Target, sulfur reduction protein DsrE: MADHHYLDNEEKSVVIVMTSGPSTAHRCATPFYIGAILASMEAEVSIFFTMEAVKLAQKGVAESFAAMEGGKTIIEFIRDAKAAGVKLYLCKPAMPGYKLTESDIIEEVDEIANASKMADLILACDKSMFF

Starting nanobody, numbered sequentially along the chain: EVQVVESGGGLVQPGGSLRLSCAASGFSLGSSGYAIAWYRQAPGNQHERVAIIFSTGLTFYRDSVKGRFTISRDNAKNTGYLQMNSLKSEDTAVYYCATTIYSSRSGGKPVTYWGQGTQVTVSS

Modelled complex:
């Protein structure tokens, strides 16, 4: 995209679909790390939790582990992303399979949403990626 | 209650250096401080973020200051810093510290607190 109205850069929108969860701990930090970087570059960033990644939004889970020994916990990466302005969405249809209700979900989640919301975000964004 | 206070601004010649400080009180950077950012605003311009440091150690810099400015944090002193080297006239602005925290009082949502600003003037 050409920079035609902004001093530094044209604003981009990015959707990150996160599918990895606690069973693949080493995959769980990078989406929030990259999300924070992209938001710091003034992109509009959304992260959509689906599949096993919905467990990262369960209270207590992201606090309990890190992607690598000696590293920050996953909740710290989530909060860094939120501090950078990243929006977090949770796949509602996946919740029953993990026995989750809305009261089980961390407050960092901005919206518990249907698959139509994910499709809308993907169709409207400039870039999408999966983890 | 929660406050952030900037200091270290002043007048300096082009090519000079300044170190800005952002002293936080009313909360702990080490336990609750998730981001420290420096913004600047010159007269007639929109404010812009110059640098940010996250609790994970991730840093990001605006392209125009990359390589010249270094952001850091000292959780033991509850203070963030912006080391500004090789200053140019274009760096003249009021610099603001912004700190984003999470606490039980914020209900799981980030809250950003701003300082009052410190003037940096780069002039021969």
């Amino acid at each position: 995209m050409a920079d035609h109205h902004y001093l530094d850069n044209e604003e981009k929108s990015v959707v990150i679909v996160m599918t990895s969860g606690p069973s693949t701990a080493h995959r769980c930090a990078t989406p929030f790390y990259i999300g924070a970087i992209l938001a710091s570059m003034e992109a509009e960033v959304s992260i959509f939790f689906t599949m096993e990644a919905v467990k990262l939004a369960q209270k207590g889970v992201a606090e309990s582990f890190a992607a690598m020994e000696g590293g920050k916990t996953i909740i710290e990466f989530i909060r860094d992303a939120k501090a950078a302005g990243v929006k977090l969405y949770l796949c509602k249809p996946a919740m029953p399979g993990y026995k989750l209700t809305e009261s089980d979900i961390i407050e960092e989640v901005d919206e518990i949403a249907n698959a139509s919301k994910m499709a809308d975000l993907i169709l409207a964004c400039d870039k999408s990626m999966f983890f | 209650e929660v406050q952030v206070v900037e200091s270290g601004g002043g007048l300096v010649q082009p090519g000079g250096s300044l170190r800005l400080s952002c002293a936080a009180s009313g909360f702990s950077l080490g336990s609750s401080g998730y981001a420290i950012a420096w913004y600047r605003q010159a007269p007639g311009n929109q404010h812009e973020r110059v640098a940010i440091i996250f609790s994970t150690g991730l840093t990001f810099y605006r392209d125009s200051v990359k390589g010249r400015f270094t952001i850091s944090r000292d959780n033991a002193k509850n203070t963030g810093y912006l080391q500004m080297n090789s200053l140019k006239s274009e760096d003249t602005a009021v610099y603001y510290c912004a700190t984003t925290i999470y606490s039980s009082r914020s209900g799981g949502k980030p809250v950003t607190y701003w300082g009052q600003g410190t003037q940096v003037t780069v002039s021969s």

All structures and binding outcomes here are predictions, untested by experiment.

## Round 1: Phe54Asn/Ser55Arg

Both mutations fall in the binder's CDR2, whose contacts are unknown because the starting design cannot be placed reliably on the target. Phe54Asn/Ser55Arg renders the binder less potent in the prediction. Its placement stays uncertain, so no contact explains the decline, and the starting sequence remains the working design.

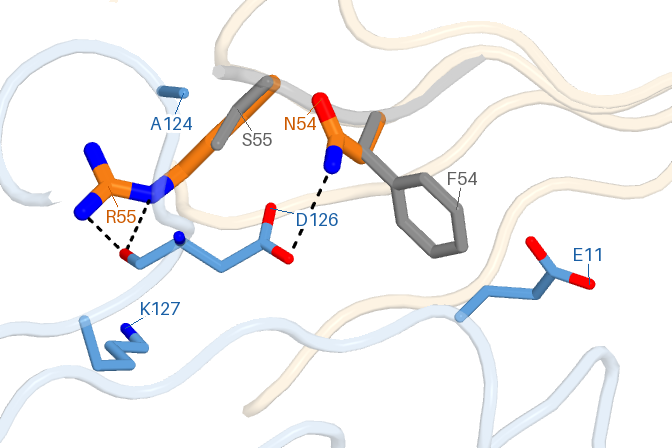
Phe54Asn/Ser55Arg (old side chains gray, new orange) near target Glu11, Ala124, Asp126 and Lys127 (blue), with the old binder overlaid on the new pose. Dashes in these pictures mark polar contacts in a single prediction; the discussion ignores those that don't recur across predictions.

## Round 2: Phe54Arg/Gly107Ala

Binder Phe54 and CDR3 Gly107 have no dependable contacts. The model estimates that Phe54Arg/Gly107Ala diminishes binding. Again no trustworthy pose offers a reason, and the pair is dropped.

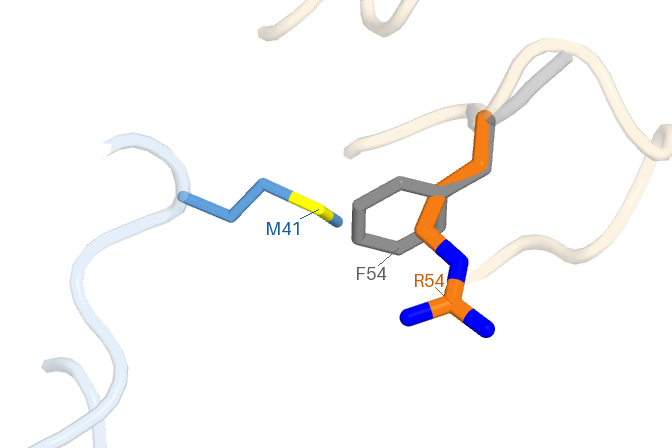
Phe54Arg near target Met41, with the old binder overlaid on the new pose.

## Round 3: Leu58Ile

This mutation replaces a CDR2 leucine, whose partners are undefined, with its isomer. The binder with Leu58Ile is predicted to outbind the working design by far, and replaces it. A well-defined pose appears, with Ile58 against the target's helical Tyr33 and Ile37. Both isomers are hydrophobic, so shape probably matters: branching nearer the backbone may fit this patch better.

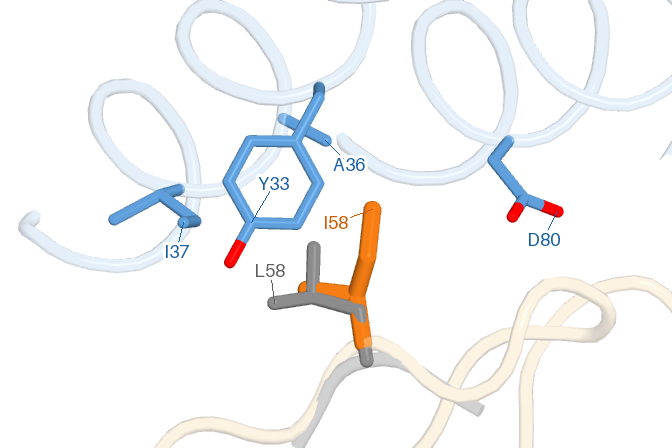
Leu58Ile with target Tyr33, Ala36, Ile37 and Asp80.

## Round 4: Tyr102Gln/Gly108Thr

In CDR3, Tyr102 rests on target Arg79 and hydrogen-bonds to its backbone, while the binder's Gly108 backbone bonds to target Glu107. Put simply, Tyr102Gln/Gly108Thr is expected to make the binder stick less tightly, and is discarded. Gln102 only grazes target Glu108, Thr108 only grazes target Glu107, and binder Tyr34 loses its hydrogen bond to target Arg79. Either mutation could account for the looser fit.

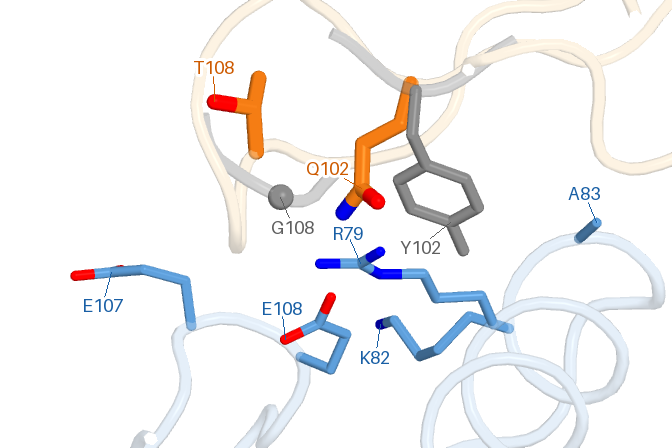
Tyr102Gln/Gly108Thr with target Arg79, Lys82, Ala83, Glu107 and Glu108.

## Round 5: Thr100Val/Gly107Ala

CDR3 Thr100 sits against target Ala83, and binder Gly107 brushes target Glu107. Predicted affinity with Thr100Val/Gly107Ala shows no real departure from the working design, which stays. The new residues make the same contacts, suggesting that the threonine hydroxyl adds little here.

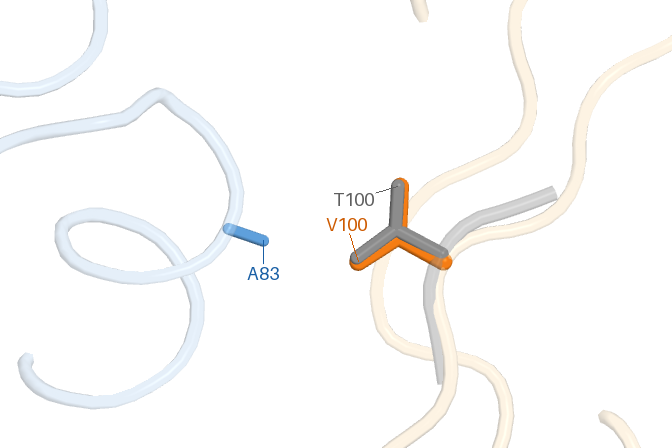
Thr100Val with target Ala83.

## Round 6: Ile58Asp

Consider Ile58Asp, at the binder's contact with target Tyr33 and Ile37. Relative to the working design, computed affinity is sharply lowered, so isoleucine stays. The pose becomes unreliable, probably because burying a carboxylate against a hydrophobic patch is costly.

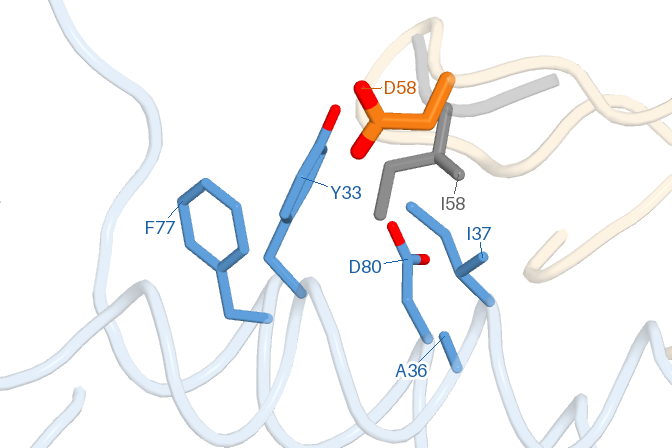
Ile58Asp overlaid on the earlier pose, with target Tyr33, Ala36, Ile37, Phe77 and Asp80.

## Round 7: Ala35Arg/Thr56Ser

CDR1 Ala35 just reaches target Ala83. CDR2 Thr56 nestles among target Lys72, Glu76, Phe77 and Asp80, hydrogen-bonding to the aspartate through backbone and side chain. Ala35Arg/Thr56Ser renders the modelled binder far less potent and is rejected. No dependable pose remains. Arginine may crowd the interface, or the threonine methyl may be needed for packing, but the two cannot be separated.

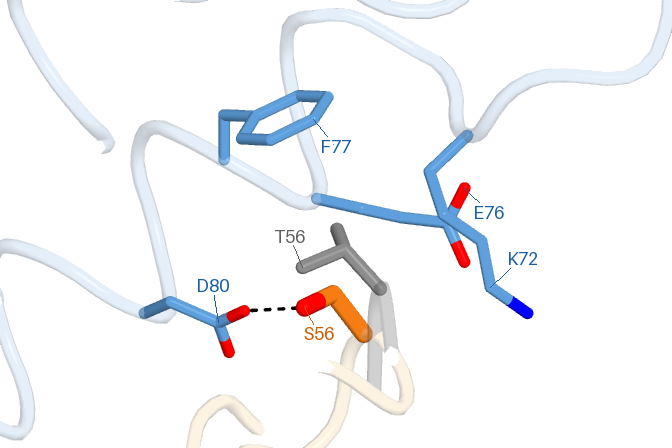
Thr56Ser with target Lys72, Glu76, Phe77 and Asp80.

## Round 8: Ile58Glu/Phe60Asn

In CDR2, Ile58 covers target Tyr33 and Ile37, and Phe60 lies on target Ser40 and Met41. The model estimates that Ile58Glu/Phe60Asn greatly diminishes binding, so neither is kept. The binder can no longer be placed with confidence, plausibly because two hydrophobic contacts turn polar together.

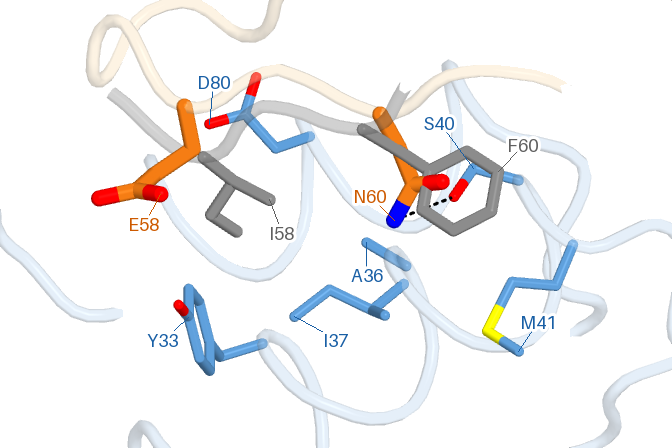
Ile58Glu/Phe60Asn with target Tyr33, Ala36, Ile37, Ser40, Met41 and Asp80.

## Round 9: Thr100Ser/Ser106Phe

In CDR3, Thr100 leans on target Ala83, while Ser106 has no consistent partner. The binder with Thr100Ser/Ser106Phe is predicted to outbind the working design by a wide margin, and both mutations carry forward.

Ser100 only skims target Ala83, and Phe106 makes no lasting contact. Elsewhere, binder Ser32, Ile58 and Phe60 gain packing on target Glu76, Phe77 and Ile37, respectively. Binder Tyr34 lets go of target Arg79, and binder Phe54 of target Ala83. The benefit may come from an indirect reseating of the loops, and neither mutation can be credited alone.

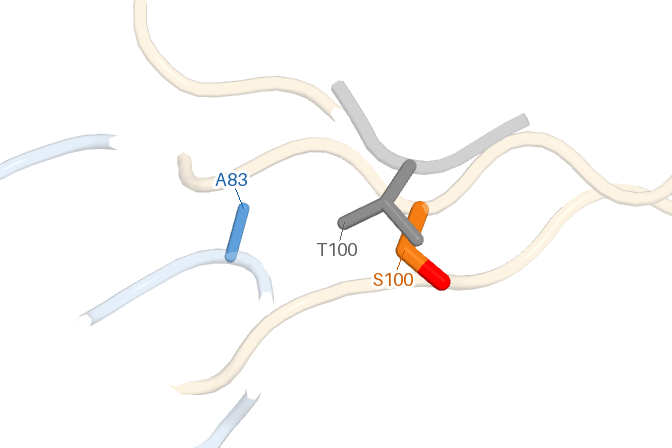
Thr100Ser near target Ala83, with the old binder overlaid on the new pose.

## Round 10: Gly33Ala

CDR1 Gly33 lightly touches target Arg79, Asp80 and Ala83. Put simply, Gly33Ala is predicted to make the binder stick far less tightly, so glycine stays. The variant has no settled pose. There may be no room for a methyl group, or the loop may need glycine's backbone freedom.

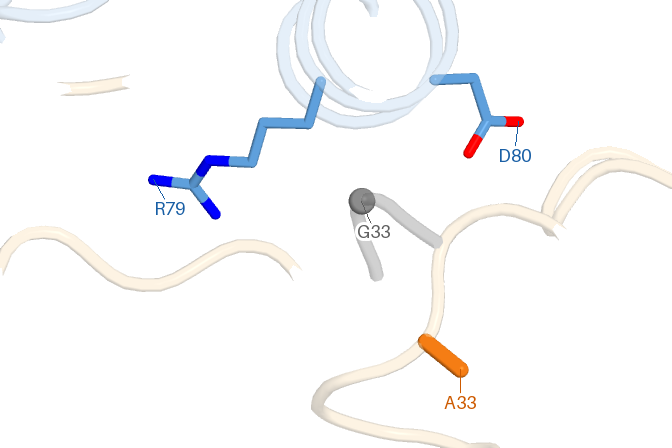
Gly33Ala overlaid on the earlier pose, with target Arg79 and Asp80.

## Round 11: Ile58Glu

Binder Ile58 now contacts target Tyr33, Ile37 and Phe77. Computed affinity with Ile58Glu shows a steep decline from the working design, which is retained. Glutamate alone is enough to unsettle the pose, suggesting that a longer acid suits this nonpolar patch no better than aspartate does.

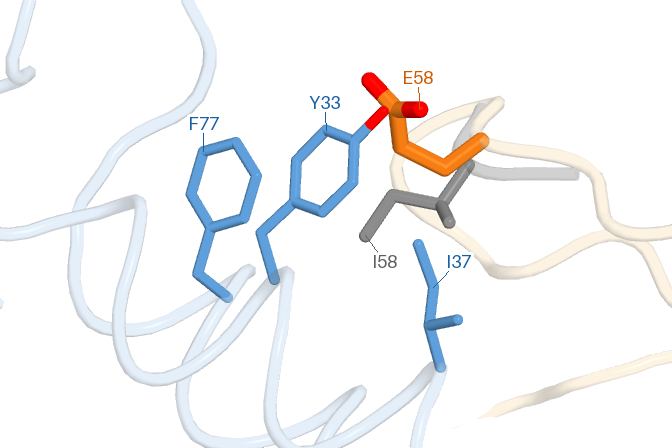
Ile58Glu overlaid on the earlier pose, with target Tyr33, Ile37 and Phe77.

## Round 12: Ile58Lys/Ser100Val

Consider Ile58Lys/Ser100Val, which alters that same contact and the binder's light touch on target Ala83. Predicted affinity is greatly lowered, and the pair is dropped. No reliable pose emerges. Lysine is the likelier cause, since other charges at position 58 fare badly and Val100 is tolerated in round 5, though it is not tested alone.

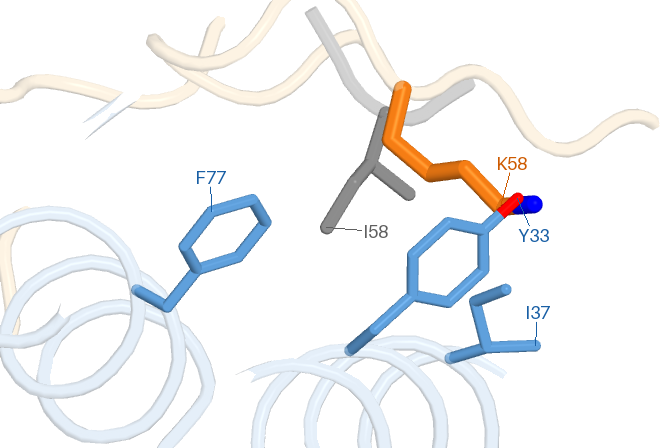
Ile58Lys overlaid on the earlier pose, with target Tyr33, Ile37 and Phe77.

## Round 13: Tyr34Arg/Ser104Pro

CDR1 Tyr34 grazes target Asp80 and Ala83, while CDR3 Ser104 contacts and hydrogen-bonds to target Glu107. Tyr34Arg/Ser104Pro renders the binder more potent in the prediction, and joins the working design.

Arg34 just reaches target Asp80, and Pro104 keeps the packing on target Glu107 without the bond. Binder Ser32 gains packing on target Arg79, and binder Ser100 bonds to the target's Ala83 backbone. Binder Phe60 trades target Ile37 for Ser40, and binder Ser55 loses a hydrogen bond to target Asp80. Proline may stiffen CDR3 and arginine may complement the nearby acid, but their shares are unknown.

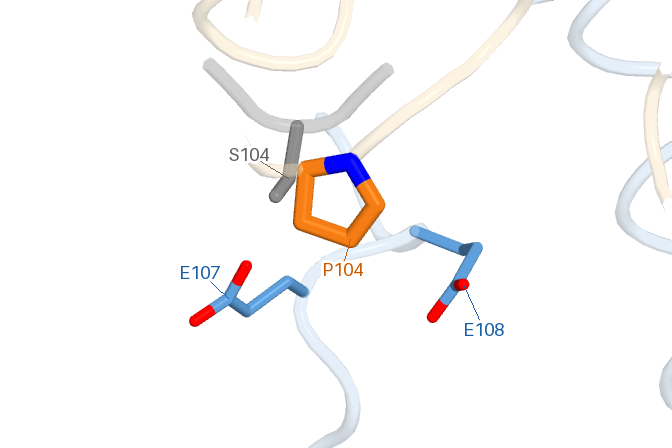
Ser104Pro with target Glu107 and Glu108.

## Round 14: Phe54Trp/Tyr102Asp

Binder Phe54 fits against target Ala36, Asp80 and Ala84. Binder Tyr102 spans target Arg79, Lys82, Ala83 and Glu108, hydrogen-bonding to the glutamate. The model estimates that Phe54Trp/Tyr102Asp severely diminishes binding, and it is set aside. The pose turns uncertain. Tryptophan may be too bulky, while aspartate gives up a ring and could repel target Glu108.

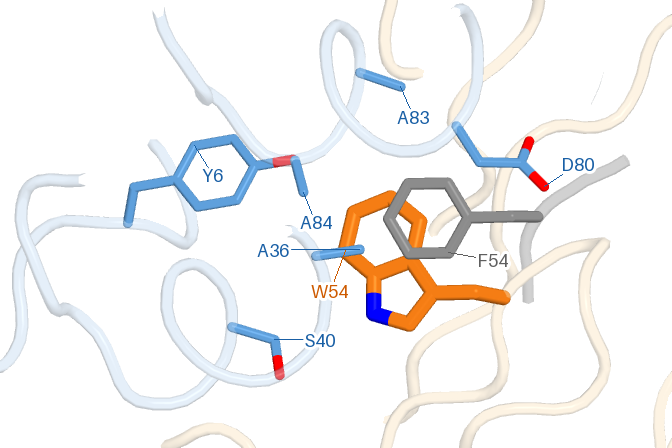
Phe54Trp with target Tyr6, Ala36, Ser40, Asp80, Ala83 and Ala84.

## Round 15: Pro104Asn/Pro110Glu

These CDR3 prolines rest on target Glu107 and Ala83, respectively. The binder with Pro104Asn/Pro110Glu is predicted to fall far short of the working design, so both prolines stay. Asn104 keeps its contact, but Glu110 scarcely reaches target Ala83. Binder Ser100 loses its hydrogen bond, and binder Tyr102 comes off target Arg79 and Ala83. Losing proline's rigidity may distort CDR3, outweighing new contacts from binder Phe54 and Ser55 to target Ala83 and Asp80.

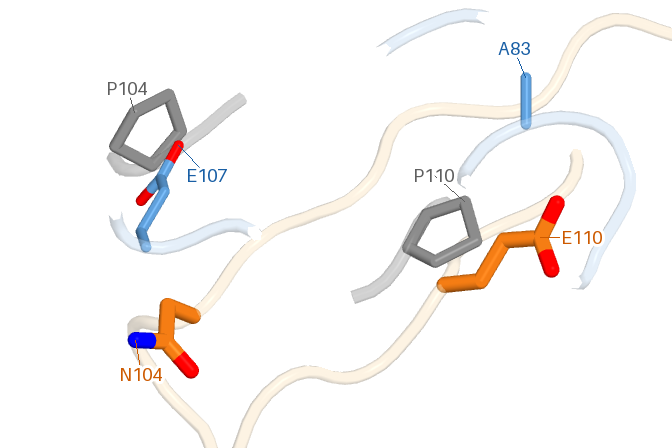
Pro104Asn/Pro110Glu near target Ala83 and Glu107, with the old binder overlaid on the new pose.

## Round 16: Phe54Asn/Thr56Asp

Binder Phe54 lies on target Ala36, Asp80 and Ala84, and binder Thr56 hydrogen-bonds to that aspartate. Put simply, Phe54Asn/Thr56Asp is expected to make the binder stick much less tightly, and is discarded.

Asn54 only brushes target Ser40. Asp56 forms a salt bridge with target Lys72 but sits near the like-charged target Asp80. Binder Ser32 loses target Arg79, a backbone bond to target Asp80 passes from binder Ser55 to Gly33, and binder Arg49 pairs with target Glu42. Lost ring packing and charge repulsion probably outweigh the new salt bridges.

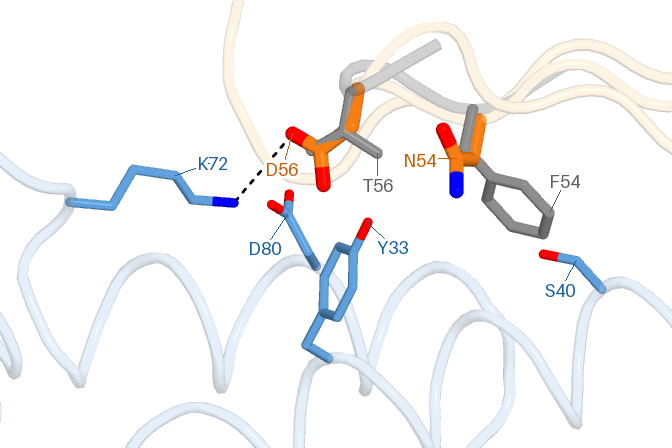
Phe54Asn/Thr56Asp near target Tyr33, Ser40, Lys72 and Asp80, with the old binder overlaid on the new pose.

## What the predictions favor

The best design carries Tyr34Arg/Leu58Ile/Thr100Ser/Ser104Pro/Ser106Phe. It has a confidently modelled interface and is predicted to bind far better than the start.

Final sequence: EVQVVESGGGLVQPGGSLRLSCAASGFSLGSSGRAIAWYRQAPGNQHERVAIIFSTGITFYRDSVKGRFTISRDNAKNTGYLQMNSLKSEDTAVYYCATSIYSPRFGGKPVTYWGQGTQVTVSS

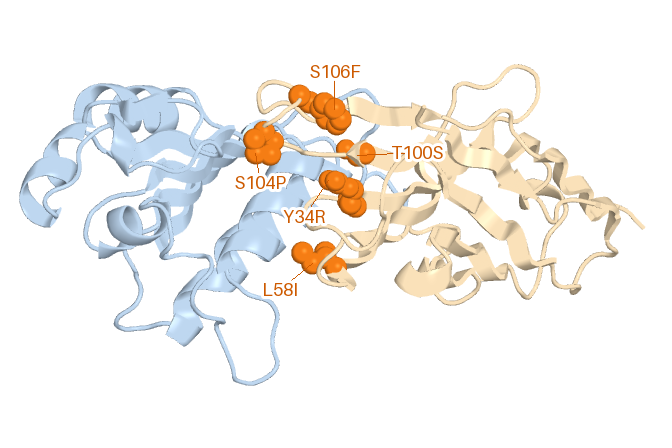
The final complex, with the target pale blue, the binder pale orange and side chains that differ from the start as orange spheres.

The predictions favor a largely hydrophobic CDR2 against the target's helices. The clearest preference is isoleucine at binder position 58, on target Tyr33, Ile37 and Phe77. Binder Phe54 covers target Ala36 and Ala84, binder Phe60 covers target Tyr6, Ser40 and Met41, and the binder's neutral Thr56 and Ser55 backbone hydrogen-bond to target Asp80.

In CDR3 they favor aromatic Tyr102 along target Arg79, Lys82, Ala83 and Glu108, small polar Ser100, and prolines at 104 and 110. These preferences, like those at 54, 56 and 60, rest on paired mutations. Binder Ser32, Arg49 and Arg62, never varied, add polar links to target Arg79, Ser40 and Asp8, respectively.

The predictions argue against charge at binder position 58 and against enlarging binder Gly33. More tentatively, they disfavor replacing the binder's interface rings or placing acids beside target Asp80 and Glu108.